Interviewer: A tryptophan sits on a helix beside a strand in our target, a nitrogen-fixing NifU domain protein from Pseudomonadota, and our binder is a nanobody modelled against that patch.

The target sequence is: MPGCELRADMFNEIIVKNFSDPAFASELDEATASIEIGNPVCGDRIRVQLDVTDGLIKRARYQAWGCATSLATGNVFCACIDGKPLSVVLDTSNDDIETMLGELEPSQHHCLEMLRALFQWLKQIHAPAK

The starting nanobody is: QVQLQESGGGLVQAGGSLRLTCALSERLRSAAALGWFRQPPGKEREFVASLNPVDGSTHYTDSVKGRFTISRDNAENTLYLQMNSLKTEDTAVYYCAANFRVFLGGGEEFDYWGQGTQVTVSS

This is the structural model for those sequences.
Amino acid sequence: MPGCELRADMFNEIIVKNFSDPAFASELDEATASIEIGNPVCGDRIRVQLDVTDGLIKRARYQAWGCATSLATGNVFCACIDGKPLSVVLDTSNDDIETMLGELEPSQHHCLEMLRALFQWLKQIHAPAK
Amino acid sequence: QVQLQESGGGLVQAGGSLRLTCALSERLRSAAALGWFRQPPGKEREFVASLNPVDGSTHYTDSVKGRFTISRDNAENTLYLQMNSLKTEDTAVYYCAANFRVFLGGGEEFDYWGQGTQVTVSS
């Protein structure tokens, strides 16, 4: 089978949009929560920084190092949670998470693993109000 | 800002149990890796156990498997090490540790450390 005959191994529309116009790709100077998740096999990394005050995610920003899918993944995550109450984003179902990046090729599934880890991380930063 | 404080150490007889507690400052609620290390007398600090809150996994050094349990109480923001069936070889200063970086599938690195709590197991 010579060459690629379909868009099956190309980036889907969600990835293209979020890679090409990554509105949330920047540093956050005074983050109250931060995480960096890496995949040591491929070297991809996503760093997320949040400003969470009184249970509200006031700002979510990210940096990514790796392929276009990794850069898009950080942007999709931040777009989902930016400006929202933490309690609301914690209601995101596993099924919803699995579809947030669209249809992925097997070589892109590490980004879905990183996205799942980011949502699991949000559960940890859910703290009782003080 | 980022602080960890161990407690619960002491003198215990071989075969006994002890639970160490690590109070985590609020910034560490977002920690990506948590762990326990120990420094036996005259030796270098060594890994004991880790908890990766991001993927839920735990890891233990072989000498403590089946005897020690690492766990976390999210409501109290506290990390625990339950130590059962203690041996004299478990005598050490125990440190809790944390980091905000994690690699999926392992390879945790720890940049933040507590001051340590002494555990002495007598025969």

How do they meet?

Designer: Every structure and binding effect here is a computed estimate that only experiments could confirm. Numbering runs sequentially along each chain, without an antibody scheme. The tryptophan is target W121, touched by the binder's S30 in CDR1 and V54 in CDR2. CDR3 lies along the target strand, making backbone hydrogen bonds with E36 and G38. Each design is compared with the parent sequence, meaning the best one so far.

Interviewer: The first design edits the binder's CDR3: F to S at position 100, V to I at position 102 and F to N at position 103. What happens?

Designer: F100 pairs its backbone with target E36, V102 pairs with E36 and G38 while touching I37, and F103 rests against G38 and P40. With the edits, predicted affinity is lower, and no reliable pose emerges. Losing both aromatic rings may cost packing, but the effects can't be separated.

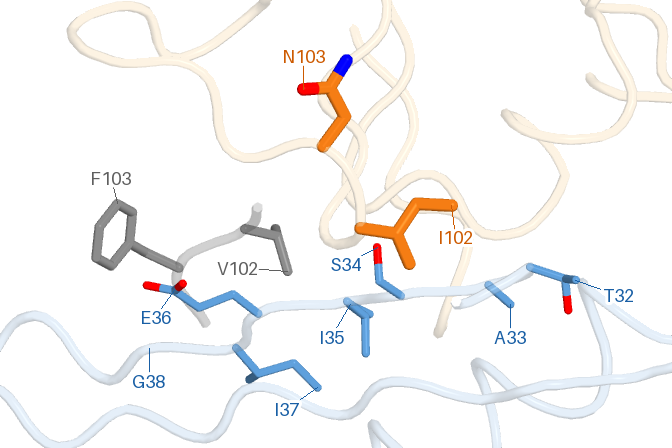
The edits at positions 102 and 103 are overlaid on the parent pose, with old side chains gray, new ones orange and target residues T32 to G38 blue. The close-ups each come from a single predicted structure, whose polar contacts are dashed; the text follows the consensus of the predictions, so the two can differ.

Interviewer: What about S to K at position 30?

Designer: S30 nestles against target A33, W121 and I125, with a backbone hydrogen bond to W121. Lysine gives lower predicted affinity. Its placement is uncertain, but a long, charged side chain probably suits this hydrophobic corner poorly.

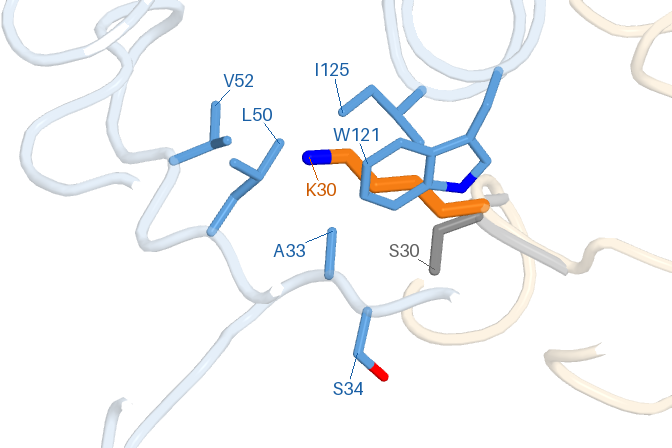
S to K at position 30 is overlaid on the parent pose near target A33, W121 and I125.

Interviewer: And V to H at position 54?

Designer: V54 touches A117 and W121 on the target helix. Predicted affinity is lower with histidine, and the complex is poorly defined. A larger, more polar ring may fit badly where valine offers a compact nonpolar surface.

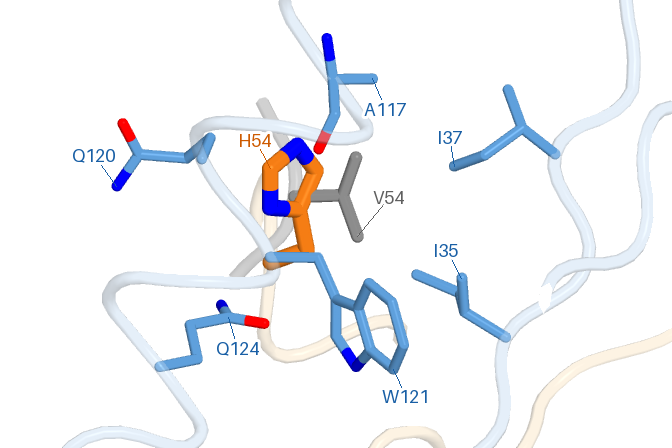
V to H at position 54 appears with target I35, A117 and W121.

Interviewer: How does L to Q at position 104 fare?

Designer: L104, in CDR3, contacts target I37, E113 and M114, and its backbone bonds to that of G38. This design has lower predicted affinity and no dependable pose. I infer that an amide is a poor substitute for leucine between the target's strand and helix.

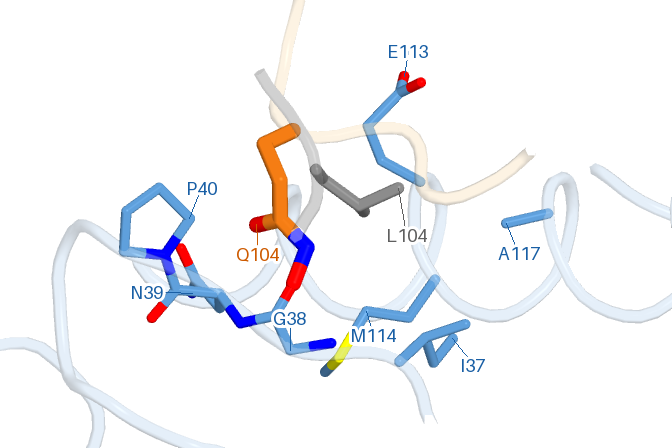
L to Q at position 104 is shown among target I37, E113 and M114.

Interviewer: Suppose we combine R to Y at position 29, V to N at position 54 and F to L at position 100.

Designer: R29, in CDR1, leans on target I125 and A127, V54 meets A117 and W121, and F100 pairs with E36. Together the edits leave predicted affinity lower, with the binding arrangement unresolved. A polar residue at 54 could again be the trouble, though any of the three may contribute.

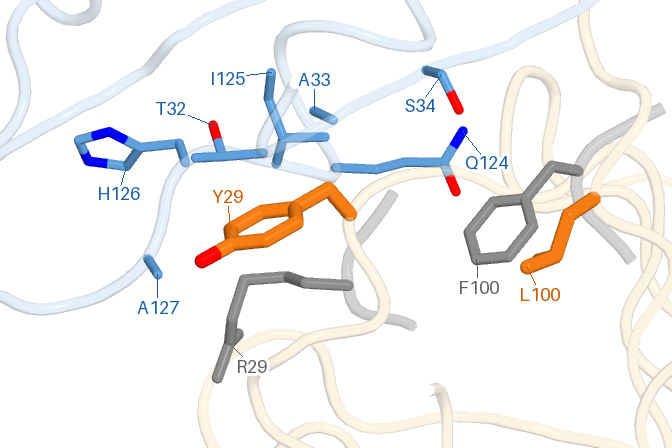
The edits at positions 29 and 100 are overlaid on the parent pose near target S34, I125 and A127.

Interviewer: What does R to Y at position 101 do?

Designer: R101, in CDR3, lies against target E36. Predicted affinity comes out lower, and tyrosine's contacts can't be assigned. The edit removes a positive charge beside an acidic residue, which plausibly costs some attraction.

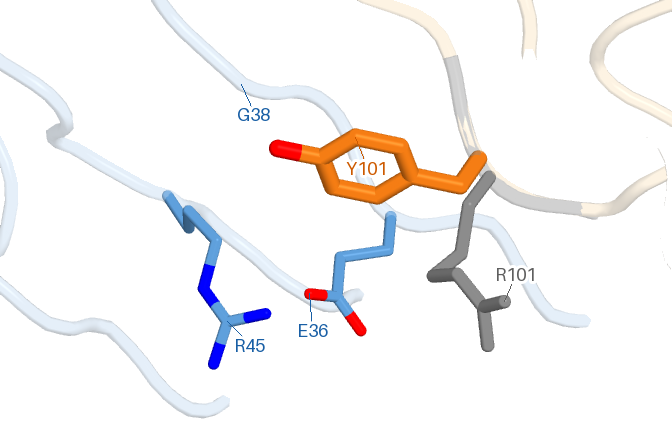
R to Y at position 101 is drawn with target E36, G38 and R45.

Interviewer: How about S to D at position 30?

Designer: This is the serine beside target A33, W121 and I125. Predicted affinity is lower with aspartate, and the pose is unsettled. Since both charges do poorly, the spot probably prefers something small and neutral.

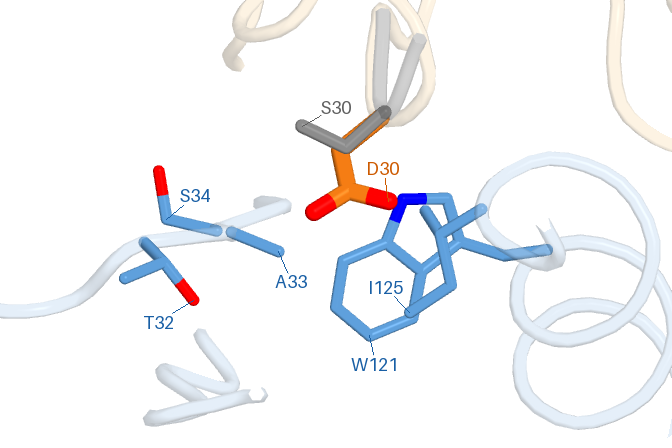
S to D at position 30 is overlaid on the parent pose beside target A33, W121 and I125.

Interviewer: Take S to T at position 57, F to Y at position 100 and F to L at position 103. What follows?

Designer: S57, in CDR2, has no consistent target contact, F100 bonds to the backbone of target E36, and F103 covers G38 and P40. The combination has lower predicted affinity. There is no trustworthy pose to explain why these fairly conservative edits hurt, so the starting nanobody remains the parent sequence.

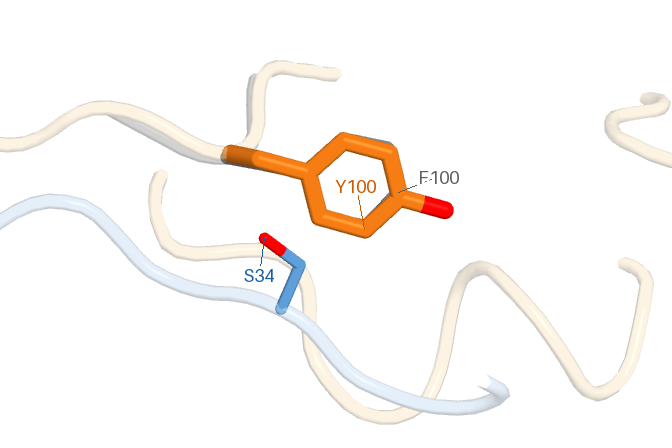
F to Y at position 100 is shown near target S34.

Interviewer: And P to Y at position 53?

Designer: P53, in CDR2, touches Q124 on the target helix. Predicted affinity is far higher with tyrosine. Y53 still touches Q124, while binder R29 loses its contact with target A127. The broad ring may cover the glutamine better, or removing proline may let the loop settle differently. This edit enters the parent sequence.

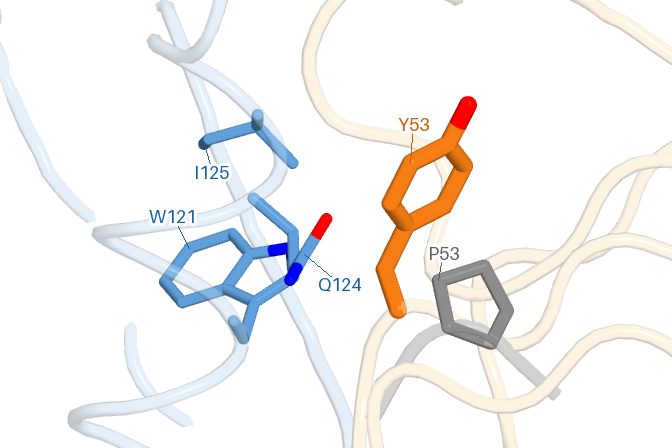
P to Y at position 53 appears beside target W121, Q124 and I125.

Interviewer: On that background, what about S to P at position 30?

Designer: Here S30 contacts target A33 and W121 and keeps its backbone hydrogen bond to the tryptophan. Proline makes predicted affinity far lower, with no clear pose. It is small and neutral, so size and charge can't be the whole story. Its ring may distort the backbone geometry that the bond needs.

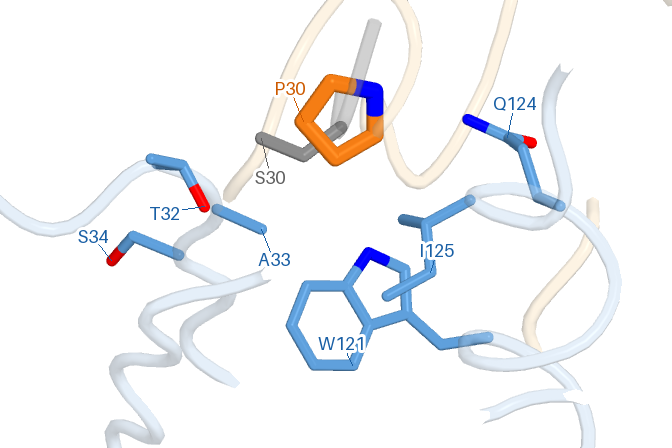
S to P at position 30 is drawn with target A33, W121 and I125.

Interviewer: What comes of R to P at position 101?

Designer: R101 sits against target E36, between binder residues that pair with the strand. Predicted affinity is much lower, and the binder can't be placed reliably. Like tyrosine, proline removes the charge, and it may also bend the paired backbone.

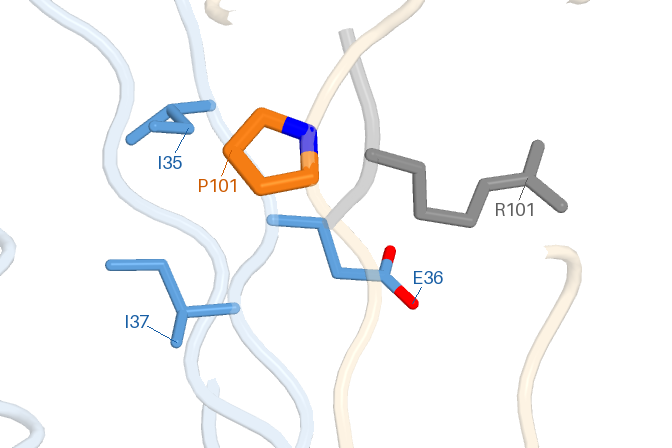
R to P at position 101 is overlaid on the parent pose along target I35, E36 and I37.

Interviewer: How does A to V at position 32 do?

Designer: A32, in CDR1, meets I35 on the target strand. The result is far lower predicted affinity. The new contacts are uncertain, but there may be room for little more than alanine's methyl group.

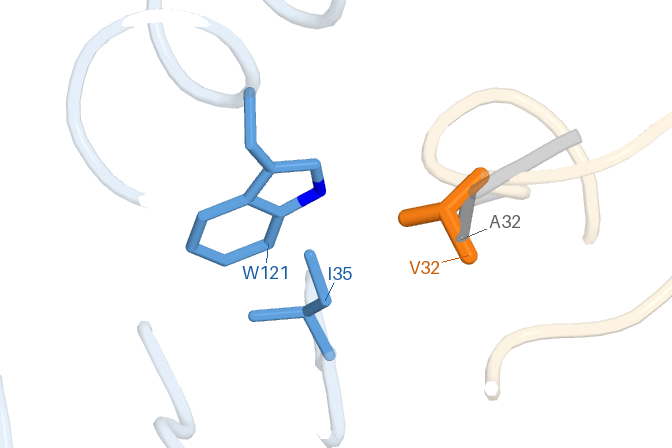
A to V at position 32 is shown with target I35 and W121.

Interviewer: And A to L at position 32?

Designer: That replaces the same alanine against target I35. Predicted affinity is again far lower, without a convincing pose. Leucine branches farther from the backbone than valine, so bulk seems a likelier problem than the branch point.

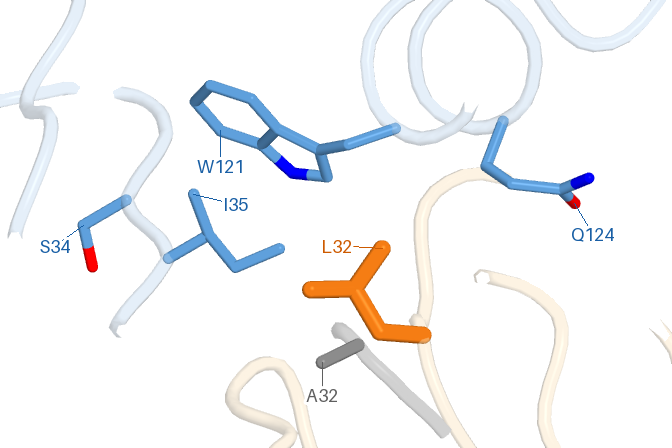
A to L at position 32 appears near target S34, I35 and W121.

Interviewer: What about N to A at position 99?

Designer: N99, in CDR3, makes no lasting contact with the target. With alanine, predicted affinity is far higher. A99 makes none either, so contacts don't explain the gain. Perhaps it helps the loop adopt its strand-pairing shape. The parent sequence now carries Y53 and A99.

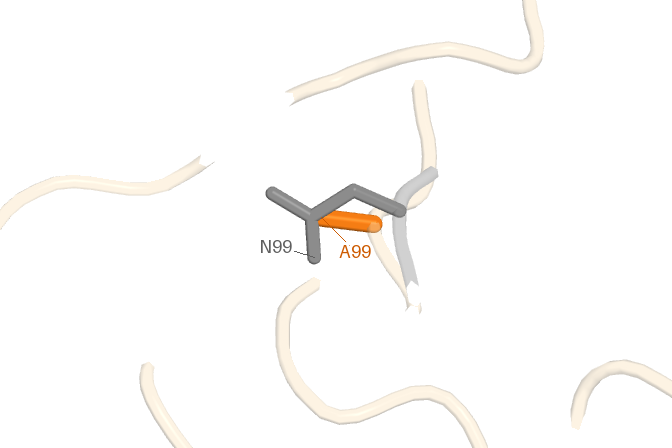
N to A at position 99 is shown with no target residue close enough to draw.

Interviewer: What happens with G to P at position 56?

Designer: G56, in CDR2, only grazes target Q120. Predicted affinity is about the same. P56 rests more fully against Q120, but that contact apparently adds little by itself, and the parent sequence keeps glycine.

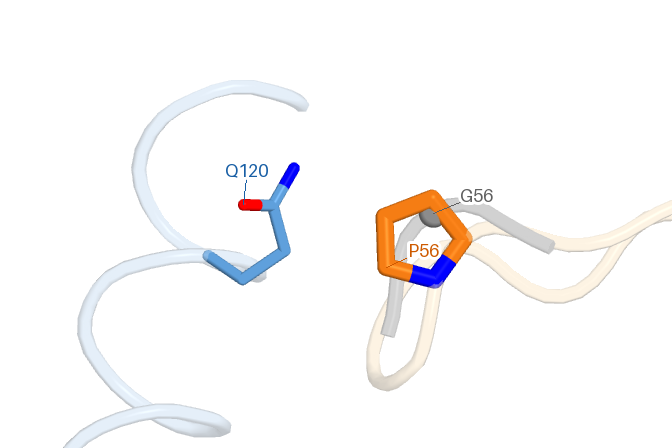
G to P at position 56 is drawn beside target Q120.

Interviewer: Consider D to F at position 55, G to P at position 56 and F to Y at position 103 together.

Designer: D55 and G56 in CDR2 just brush target Q120, while F103 lies on G38 and P40. Predicted affinity is higher for this design. F55 now contacts target A117, P56 meets Q120, and Y103 keeps G38 and P40. Relative to the parent sequence, binder V54 gains contact with target I35 and W121, while binder L104 loses I37. Trading a charge for a hydrophobic ring against the helix could explain the gain, but neither aromatic edit appears alone, and proline may act differently in their company. All three carry forward.

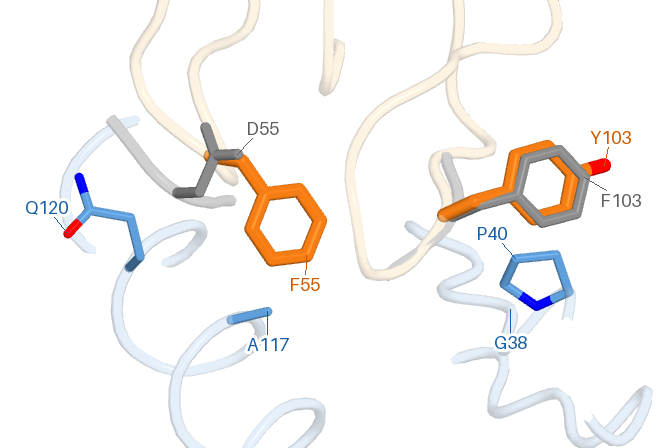
The edits at positions 55 and 103 appear with target G38, P40, A117 and Q120.

Interviewer: And F to N at position 100?

Designer: F100 pairs with target E36 through its backbone. Predicted affinity is essentially unchanged. N100 keeps that pairing, which suggests the ring matters little in this background. The parent sequence retains phenylalanine.

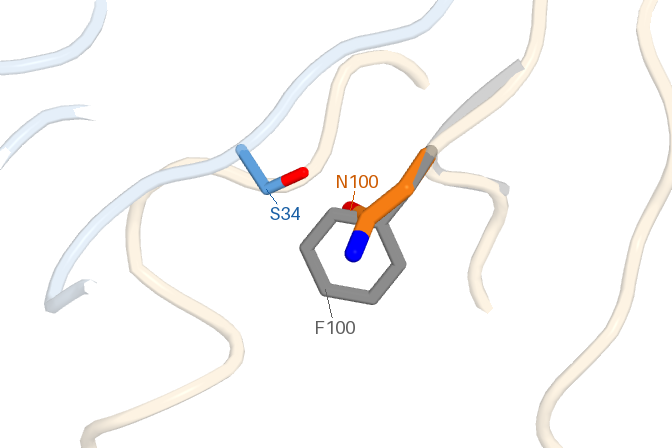
F to N at position 100 is shown near target S34.

Interviewer: Which design comes out best overall?

Designer: The one with Y53, F55, P56, A99 and Y103. Its predicted affinity is far higher than the starting nanobody's, and its interface is modelled with confidence.

Its sequence is: QVQLQESGGGLVQAGGSLRLTCALSERLRSAAALGWFRQPPGKEREFVASLNYVFPSTHYTDSVKGRFTISRDNAENTLYLQMNSLKTEDTAVYYCAAAFRVYLGGGEEFDYWGQGTQVTVSS

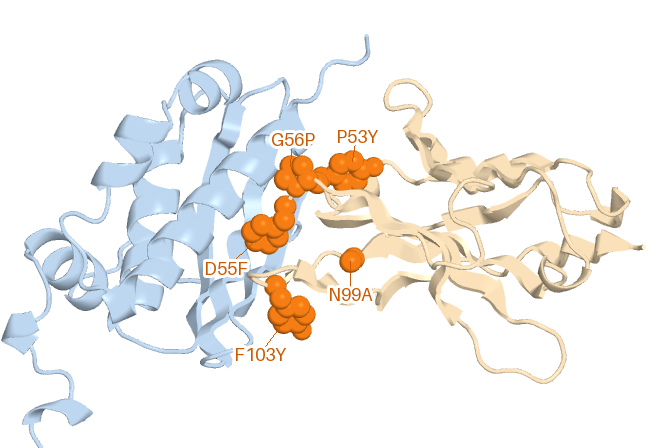
The whole final complex shows the target in pale blue and the binder in pale orange, with side chains that differ from the start as orange spheres.

Interviewer: So what does this target want from a binder?

Designer: Along the target strand, the predictions favor backbone pairing from binder positions 100, 102 and 104 to E36 and G38. Position 100 accepts phenylalanine or asparagine in the final background. They favor arginine at 101 beside target E36, and leucine over glutamine at 104, where it ends up against target N39, H110, E113 and M114. The best design keeps an aromatic ring at 103 over target G38 and P40, though its separate value is unknown. Alanine is preferred to asparagine at 99 despite lacking a steady contact.

Along the target helix, they favor tyrosine at binder position 53 against Q124, valine at 54 against A117 and W121, and, as part of a combined change, phenylalanine at 55 and proline at 56 against A117 and Q120. CDR1 does best with small residues: serine at 30 by target A33 and W121, and alanine at 32 against I35. The predictions argue against charge or proline at 30, extra bulk at 32, polar replacements at 54 or 104, and tyrosine or proline at 101.